# Side-chain substitutions in an antibody Fv against TP901-1 integrase

The site on TP901-1 integrase posed a problem of mixed charge. Acidic and basic side chains lay close together on its helices and loops, with nonpolar ones among them, so a binder had to complement each patch without clashing with the next. All structures and binding outcomes described here were computed by a model, and none was measured.

Target sequence, possibly a single domain of the protein: MAKKVAIYTRVSTTNQAEEGFSIDEQIDRLTKYAEAMGWQVSDTYTDAGFSGAKLERPAMQRLINDIENKAFDTVLVYKLDRLSRSVRDTLYLVKDVFTKNKIDFISLNESIDTSSAMGSLFLTILSAINEFERELEY

Starting antibody Fv: VH: EVQLQESGPGLVKPSETLSLTCTVSGFSLSRFRVSWVRQPPGKGLEWLGVMYANDDTDYNSVFKSRLTISKDNSKNQVSLKLSSVTAADTAVYYCARKRSNVRAFAYWGQGTLVTVSS VL: DIVLTQSPDSLAVSLGERATINCRASESIEYLRYDALHWFQQKPGQPPKLLIYRASTRASGIPDRFSGSGSRTDFTLTISSLQAEDVAVYYCHQGDRAPETFGGGTKVEIK

The predicted pose of the binder on its target:
Amino acid sequence: MAKKVAIYTRVSTTNQAEEGFSIDEQIDRLTKYAEAMGWQVSDTYTDAGFSGAKLERPAMQRLINDIENKAFDTVLVYKLDRLSRSVRDTLYLVKDVFTKNKIDFISLNESIDTSSAMGSLFLTILSAINEFERELEY
Amino acid sequence: EVQLQESGPGLVKPSETLSLTCTVSGFSLSRFRVSWVRQPPGKGLEWLGVMYANDDTDYNSVFKSRLTISKDNSKNQVSLKLSSVTAADTAVYYCARKRSNVRAFAYWGQGTLVTVSS
Amino acid sequence: DIVLTQSPDSLAVSLGERATINCRASESIEYLRYDALHWFQQKPGQPPKLLIYRASTRASGIPDRFSGSGSRTDFTLTISSLQAEDVAVYYCHQGDRAPETFGGGTKVEIK
Repeated sequence: MAKKVAIYTRVSTTNQAEEGFSIDEQIDRLTKYAEAMGWQVSDTYTDAGFSGAKLERPAMQRLINDIENKAFDTVLVYKLDRLSRSVRDTLYLVKDVFTKNKIDFISLNESIDTSSAMGSLFLTILSAINEFERELEY
Repeated sequence: EVQLQESGPGLVKPSETLSLTCTVSGFSLSRFRVSWVRQPPGKGLEWLGVMYANDDTDYNSVFKSRLTISKDNSKNQVSLKLSSVTAADTAVYYCARKRSNVRAFAYWGQGTLVTVSS
Repeated sequence: DIVLTQSPDSLAVSLGERATINCRASESIEYLRYDALHWFQQKPGQPPKLLIYRASTRASGIPDRFSGSGSRTDFTLTISSLQAEDVAVYYCHQGDRAPETFGGGTKVEIK
């Protein structure tokens, strides 16, 4: 049975000048990756002009809702900072939203795939970074 | 407009299988999950389980050995089967859907009473 | 399983007076930085009606005499000035994790 994937893309108004792909470039790269893997793109979720600092982004909220309904099997992003710039929020999304609902997560640039053995390593590293940041807070 | 409607036999004999259907409109079962909740007469609400858009299910562990939830996307129907029923399974049975982004059951069917009696 | 304990089991309140209903969760029910605790009103022969979601937000069409408060494990539903139409059974519900659970209910009556 072909895997159904959701594509999530984002650009920020303040941090995109040097390093970000445009929304169209992200969609193109991710769609081609899904096609090469034989996966069906179920939907595309786009937050244009939103920073990755908070989860209160329209397409992110729609993505989370569709995950809770299990409308697809996998979330696909170009790079991790497209999902969130917050370690705490990234951990919540991957652990408490994706993994809890049995939705796999893939980030192309970092070669992250939570369905593989790398998934438990990724979560361990992310949890350690989150704990270190919490220890430094005021 | 989001609507849910339960249907099925009102009377079921002990040890037989209770079978109900929830017919939905105003949304797609390929995109939204639907839950079953029951209420024995004079008692509280019990969550039974959920049918997800991708056909995955979660069941209340108390009922898991006897409970099957299935669906037919083309007929807009979610079905409930509870095997080996006893008088304790007499209840009003509801199907319900959560409101998007709120995660609370905002949409309920009217409920259907199923009586288990010999 | 998360157990929701409502108190009291029944409550008699004079018209126009305040009714207070408590719900305690056996574990924190936070989901995505908000509490997945919801309140329902149910009258005889009717399905439950959503009153309050996410602990404190009123659902559409719900009078402002209904309010919710609390966080993590301790939650309260308040009816600031009880009306005759508020006679019902009230339930709290957690939507955080399966199996989803309901409180045992609180019957509110006119004293």

Residues were numbered sequentially along each chain, not by an antibody scheme. At each step, a script made substitutions in the baseline, the best design up to that point.

## 1. Heavy-chain R33K/light-chain R97D

As a result of heavy-chain R33K/light-chain R97D, predicted affinity increased, and this variant became the baseline. In CDR-L3, the arginine had sat near the like charge of target K100, whereas the aspartate formed a salt bridge with it. In CDR-H1, the lysine gave up the arginine's salt bridge and packing with target E68. It kept the hydrogen bond to that residue's backbone, along with packing and a main-chain hydrogen bond to target N69. Turning repulsion into attraction was the likelier source of the gain, although neither substitution was tested alone.

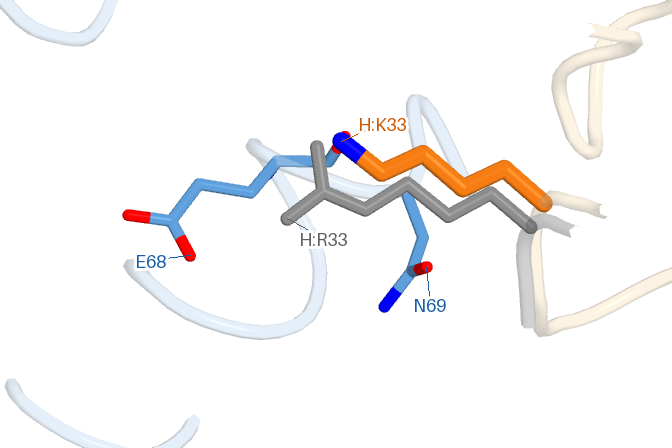
Heavy-chain R33K beside target E68 and N69, with the old side chain in gray, the new one in orange and target residues in blue. Here and below, any dashes link polar atoms that lie close in one sampled model; the discussion ignores those that don't recur across predictions.

## 2. Heavy-chain Y52L

With heavy-chain Y52L, the binder was expected to bind much less tightly, and the baseline was retained. Both tyrosine and leucine at this CDR-H2 position packed against K70, in a target loop. However, heavy-chain D56 lost its salt bridge to target K102 and light-chain R33 came away from target R88, while heavy-chain A53 gained packing on target N69 and A71. The flat ring may have supported the lysine's long chain and positioned CDR-H2 in a way that branched leucine could not.

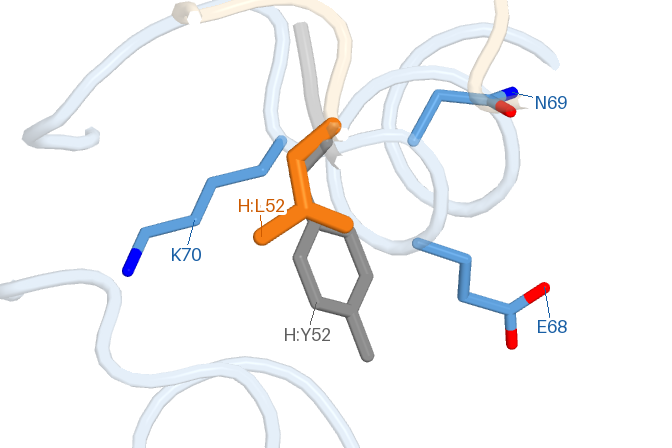
Heavy-chain Y52L with target E68, N69 and K70.

## 3. Heavy-chain N54I/D56Y

The heavy-chain N54I/D56Y variant was compared with the baseline. Its predicted binding was judged worse, and it was dropped. The isoleucine preserved the asparagine's backbone pairing and packing with target K70 and also reached target F72. The tyrosine packed on target K70 and K102 and hydrogen-bonded to the latter, but the aspartate's salt bridges to both were gone. Heavy-chain N101 and light-chain Y31 also lost their contacts with target N65 and E68, respectively. Extra packing apparently did not make up for the lost polar interactions.

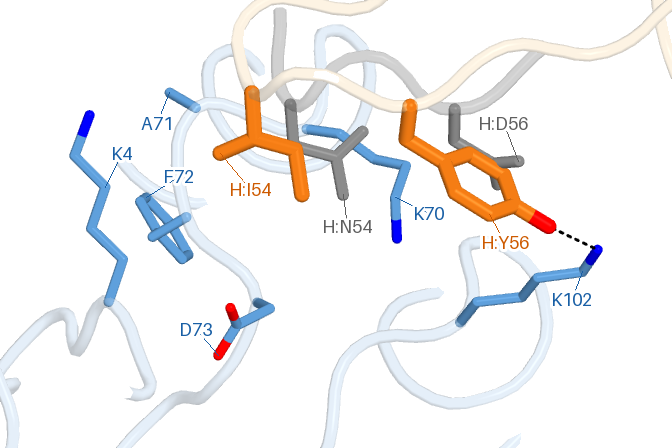
Heavy-chain N54I/D56Y near target K70, F72 and K102.

## 4. Heavy-chain F32H/K33Q

Modelled binding strength for heavy-chain F32H/K33Q seemed far lower than for the baseline, which stayed in place. Histidine, like phenylalanine, only grazed target N69. Glutamine kept the lysine's hydrogen bonds to target E68 and N69 but no longer packed on N69. Elsewhere, contacts with target N65, R88 and K100 were lost. Removing a positive charge near an acidic residue was a plausible cause, but the histidine could also have disturbed CDR-H1.

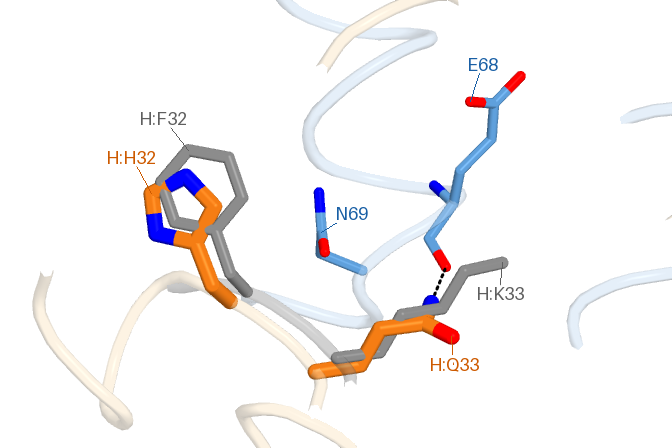
Heavy-chain F32H/K33Q beside target E68 and N69.

## 5. Heavy-chain S30A

After heavy-chain S30A, predicted affinity held about steady, and the baseline was unchanged. The serine had made no lasting contact, and the alanine merely brushed target A71, suggesting that the hydroxyl mattered little at this edge of CDR-H1. Some light-chain packing on target R88, Y92 and V97 disappeared without evident cost.

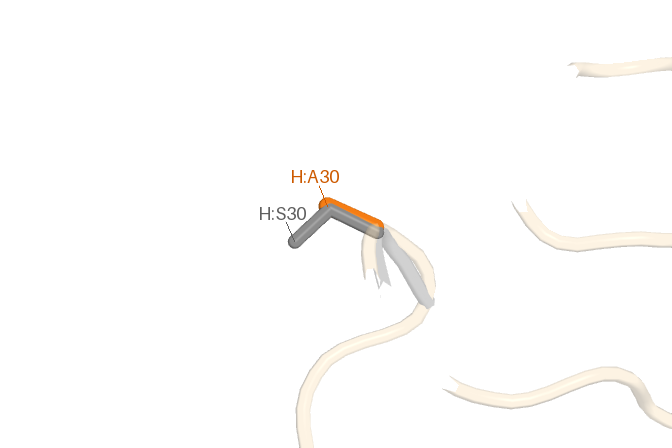
Close-up of heavy-chain S30A, with no target residue near enough to be drawn.

## 6. Heavy-chain Y52M/D56E

With heavy-chain Y52M/D56E, the binder was expected to bind far less tightly, so neither substitution was kept. Methionine still packed on target K70. Glutamate retained the salt bridge to K70, but lost the one to target K102 and approached the like charge of target D73. Light-chain Y31 also let go of target E68. The longer acid seemed poorly placed between the lysines, although removing the tyrosine had been enough to break the K102 bridge in step 2 and could have accounted for this result too.

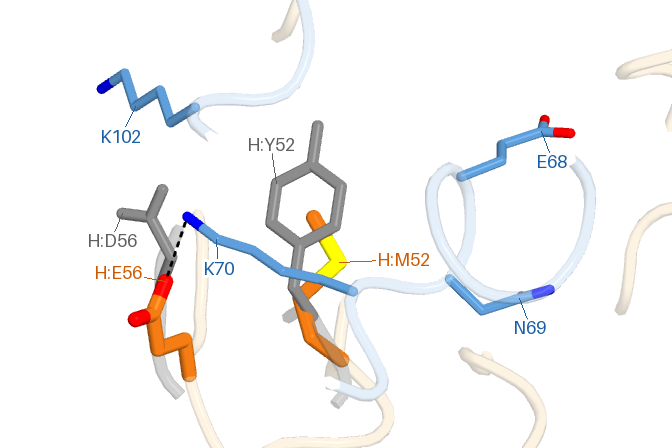
Heavy-chain Y52M/D56E with target E68, N69, K70 and K102.

## 7. Light-chain R33Y

The light-chain R33Y variant was assessed against the baseline. Its computed binding was judged better, and it became the new baseline. The CDR-L1 arginine had formed a salt bridge with target D89 and packed on target R88 and Y92, at the price of lying close to R88's positive charge. Tyrosine packed on R88 and hydrogen-bonded to D89. A neutral, polar ring probably suited this helix because it could engage both oppositely charged neighbors while repelling neither.

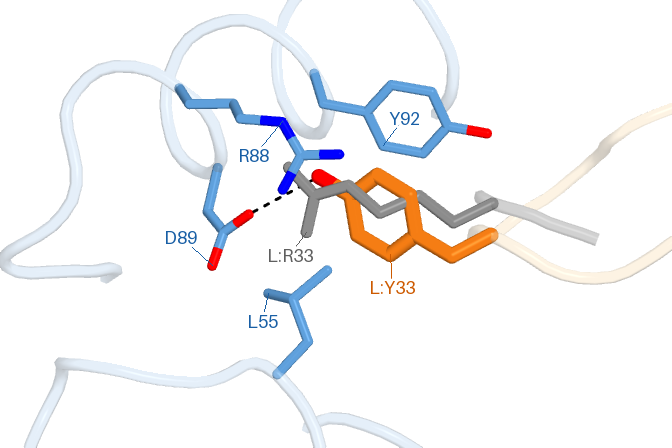
Light-chain R33Y among target L55, R88, D89 and Y92.

## 8. Heavy-chain R103K/light-chain D96S

Predicted binding strength for heavy-chain R103K/light-chain D96S seemed roughly level with the baseline, and the pair was not adopted. In CDR-H3, lysine reproduced the arginine's hydrogen bond to target N65 and salt bridge to target E68. In CDR-L3, the aspartate had been in marginal contact with target K100, to which the serine's backbone made a hydrogen bond. Both changes appeared tolerated, though opposing effects could have cancelled.

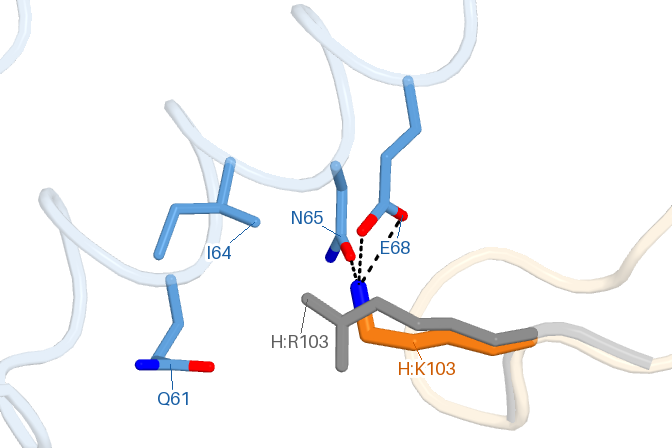
Heavy-chain R103K with target Q61, I64, N65 and E68.

## 9. Heavy-chain K33S/S100K

As a result of heavy-chain K33S/S100K, predicted affinity fell sharply, and the baseline stood. Serine at heavy-chain position 33 hydrogen-bonded to target N69, but lacked the lysine's packing there and its bond to the backbone of target E68. The lysine introduced in CDR-H3 packed on target N65, as serine already had, and light-chain L32 lost contact with target I64. Together with step 4, this suggested a preference for a long, basic residue at heavy-chain position 33, although each test included a second substitution.

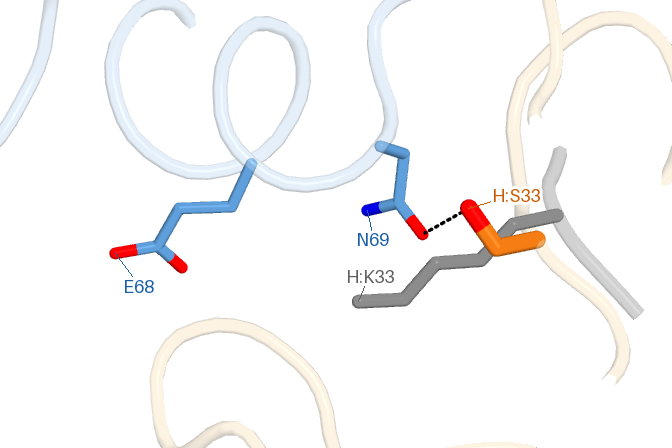
Heavy-chain K33S beside target E68 and N69.

## 10. Heavy-chain A53P/light-chain L32I

With heavy-chain A53P/light-chain L32I, much weaker binding was expected, and the variant was discarded. Proline, which has no amide hydrogen, packed on target N69 but lost the alanine's backbone pairing with it. The whole binder shifted, and the isoleucine lay against target R88, L91 and Y92 instead of the leucine's packing partner, target I64. New polar contacts formed with target N65 and K70, but heavy-chain D56 lost target K102 and light-chain Y31 lost target E68. Either substitution could have driven the rearrangement.

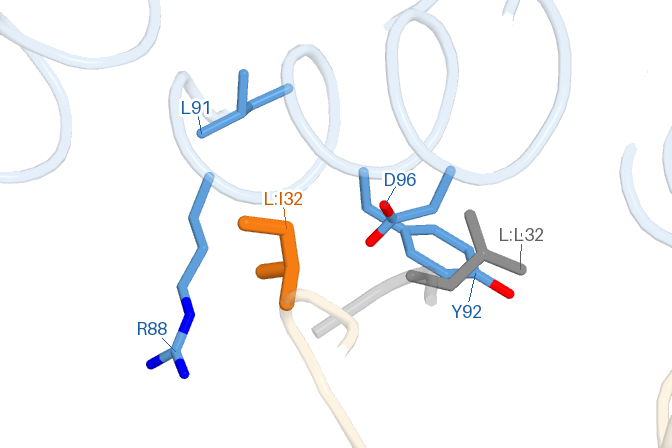
Light-chain L32I with target R88, L91, Y92 and D96, the old binder being overlaid on the new pose.

## 11. Light-chain Y34K/D96S

The light-chain Y34K/D96S variant was weighed against the baseline. Its modelled binding was judged better, and both substitutions were carried forward. The CDR-L1 tyrosine had only skimmed target E56, and the lysine made no persistent contact. The serine again formed a backbone hydrogen bond to target K100, as it had in step 8 without a net gain. The contacts therefore did not explain the improvement well, and neither substitution could be credited alone.

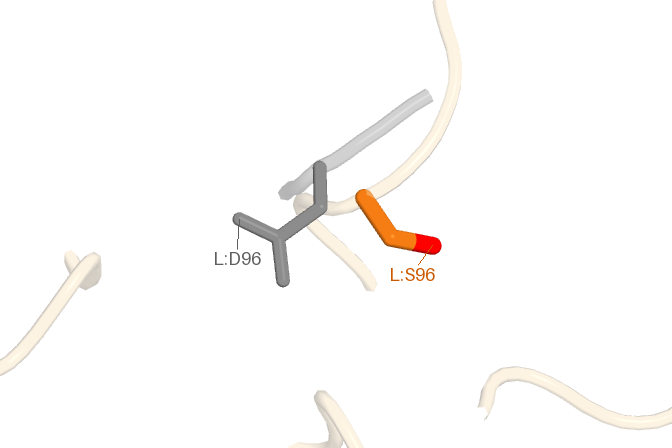
Close-up of light-chain D96S, with no target residue within drawing range.

## 12. Heavy-chain A53W

Computed binding strength for heavy-chain A53W seemed far below that of the baseline, which was kept. Tryptophan retained the backbone pairing with target N69 and extended the alanine's packing on target A71 to N69 and K70. However, heavy-chain N54 lost its backbone bond to target K70, and heavy-chain D56 its salt bridge to target K102. The bulky ring probably wedged the rest of CDR-H2 away from the target loop.

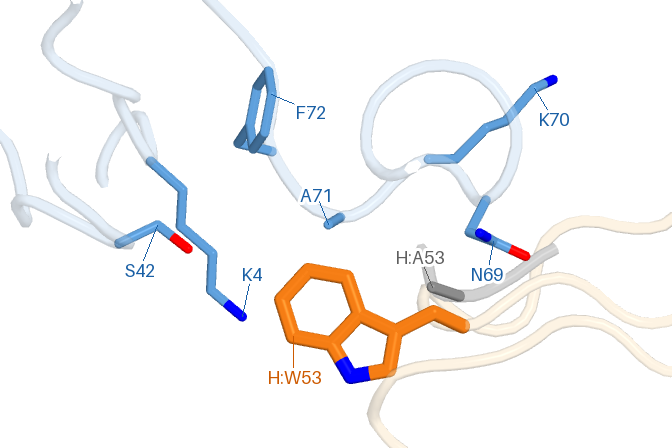
Heavy-chain A53W near target N69, K70, A71 and F72.

## 13. Heavy-chain A53Y

As a result of heavy-chain A53Y, predicted affinity dropped steeply, leaving the baseline unchanged. Tyrosine packed on target N69 and A71, but the backbone bonds from this position to N69 and from heavy-chain N54 to target K70 both broke. Heavy-chain R31 also lost its salt bridges to target D43 and D66. Along with the tryptophan and proline results, this implied that the position needed a small residue with an ordinary backbone.

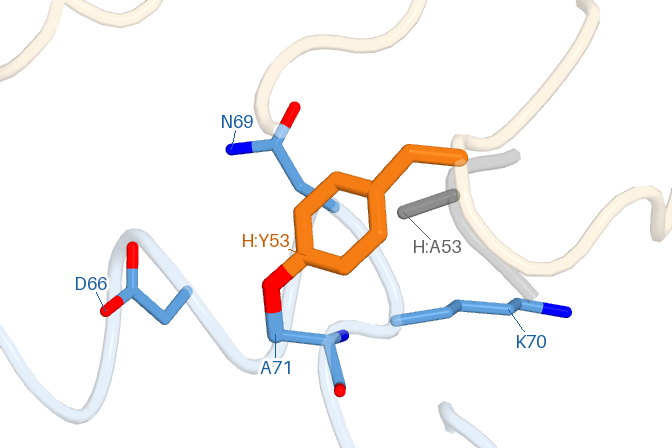
Heavy-chain A53Y with target D66, N69, K70 and A71.

## 14. Heavy-chain F32Y

With heavy-chain F32Y, the binder was expected to bind about as tightly as before, and the substitution was not retained. Both rings made only glancing contact with target N69, so the added hydroxyl apparently found no useful partner.

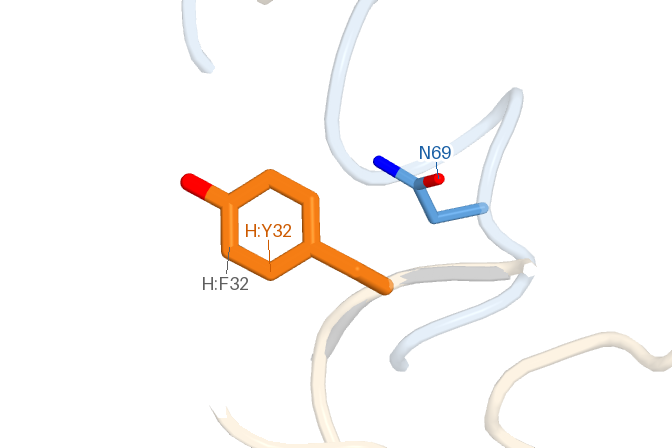
Heavy-chain F32Y beside target N69.

## The resulting design and the target's preferences

The best design came from step 11 and carried heavy-chain R33K and light-chain R33Y/Y34K/D96S/R97D. It was predicted to bind far better than the starting Fv, and its interface was modelled with confidence.

Final sequence: VH: EVQLQESGPGLVKPSETLSLTCTVSGFSLSRFKVSWVRQPPGKGLEWLGVMYANDDTDYNSVFKSRLTISKDNSKNQVSLKLSSVTAADTAVYYCARKRSNVRAFAYWGQGTLVTVSS VL: DIVLTQSPDSLAVSLGERATINCRASESIEYLYKDALHWFQQKPGQPPKLLIYRASTRASGIPDRFSGSGSRTDFTLTISSLQAEDVAVYYCHQGSDAPETFGGGTKVEIK

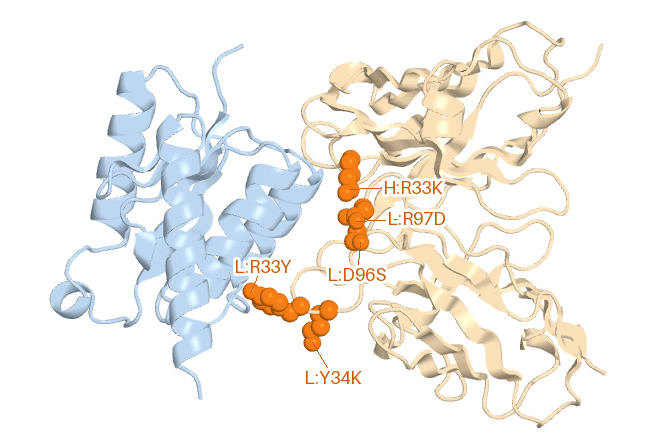
The final complex, with the target in pale blue, the binder in pale orange and side chains that differ from the start as orange spheres.

The predictions favored charges matched to each local patch. On the heavy chain, R31 paired with target D43 and D66, a basic residue at position 103 with target E68, and the short acid D56 with target K70 and K102. Heavy-chain position 33 appeared to suit a long, basic side chain against target E68 and N69.

On the light chain, the preferred design placed an acid at position 97 opposite target K100, and a neutral tyrosine at position 33 where target R88 and D89 adjoined. Light-chain Y31 engaged target E68, while light-chain L32 packed on target I64 and Y92.

CDR-H2 appeared least tolerant of change. The predictions favored tyrosine at heavy-chain position 52 and alanine at 53, with backbone pairing to target N69 and K70 intact. They argued against aliphatic replacements for that tyrosine, bulk or proline in place of that alanine, like charges facing across the interface, and extra packing gained at the expense of the salt bridges to the target's loop lysines.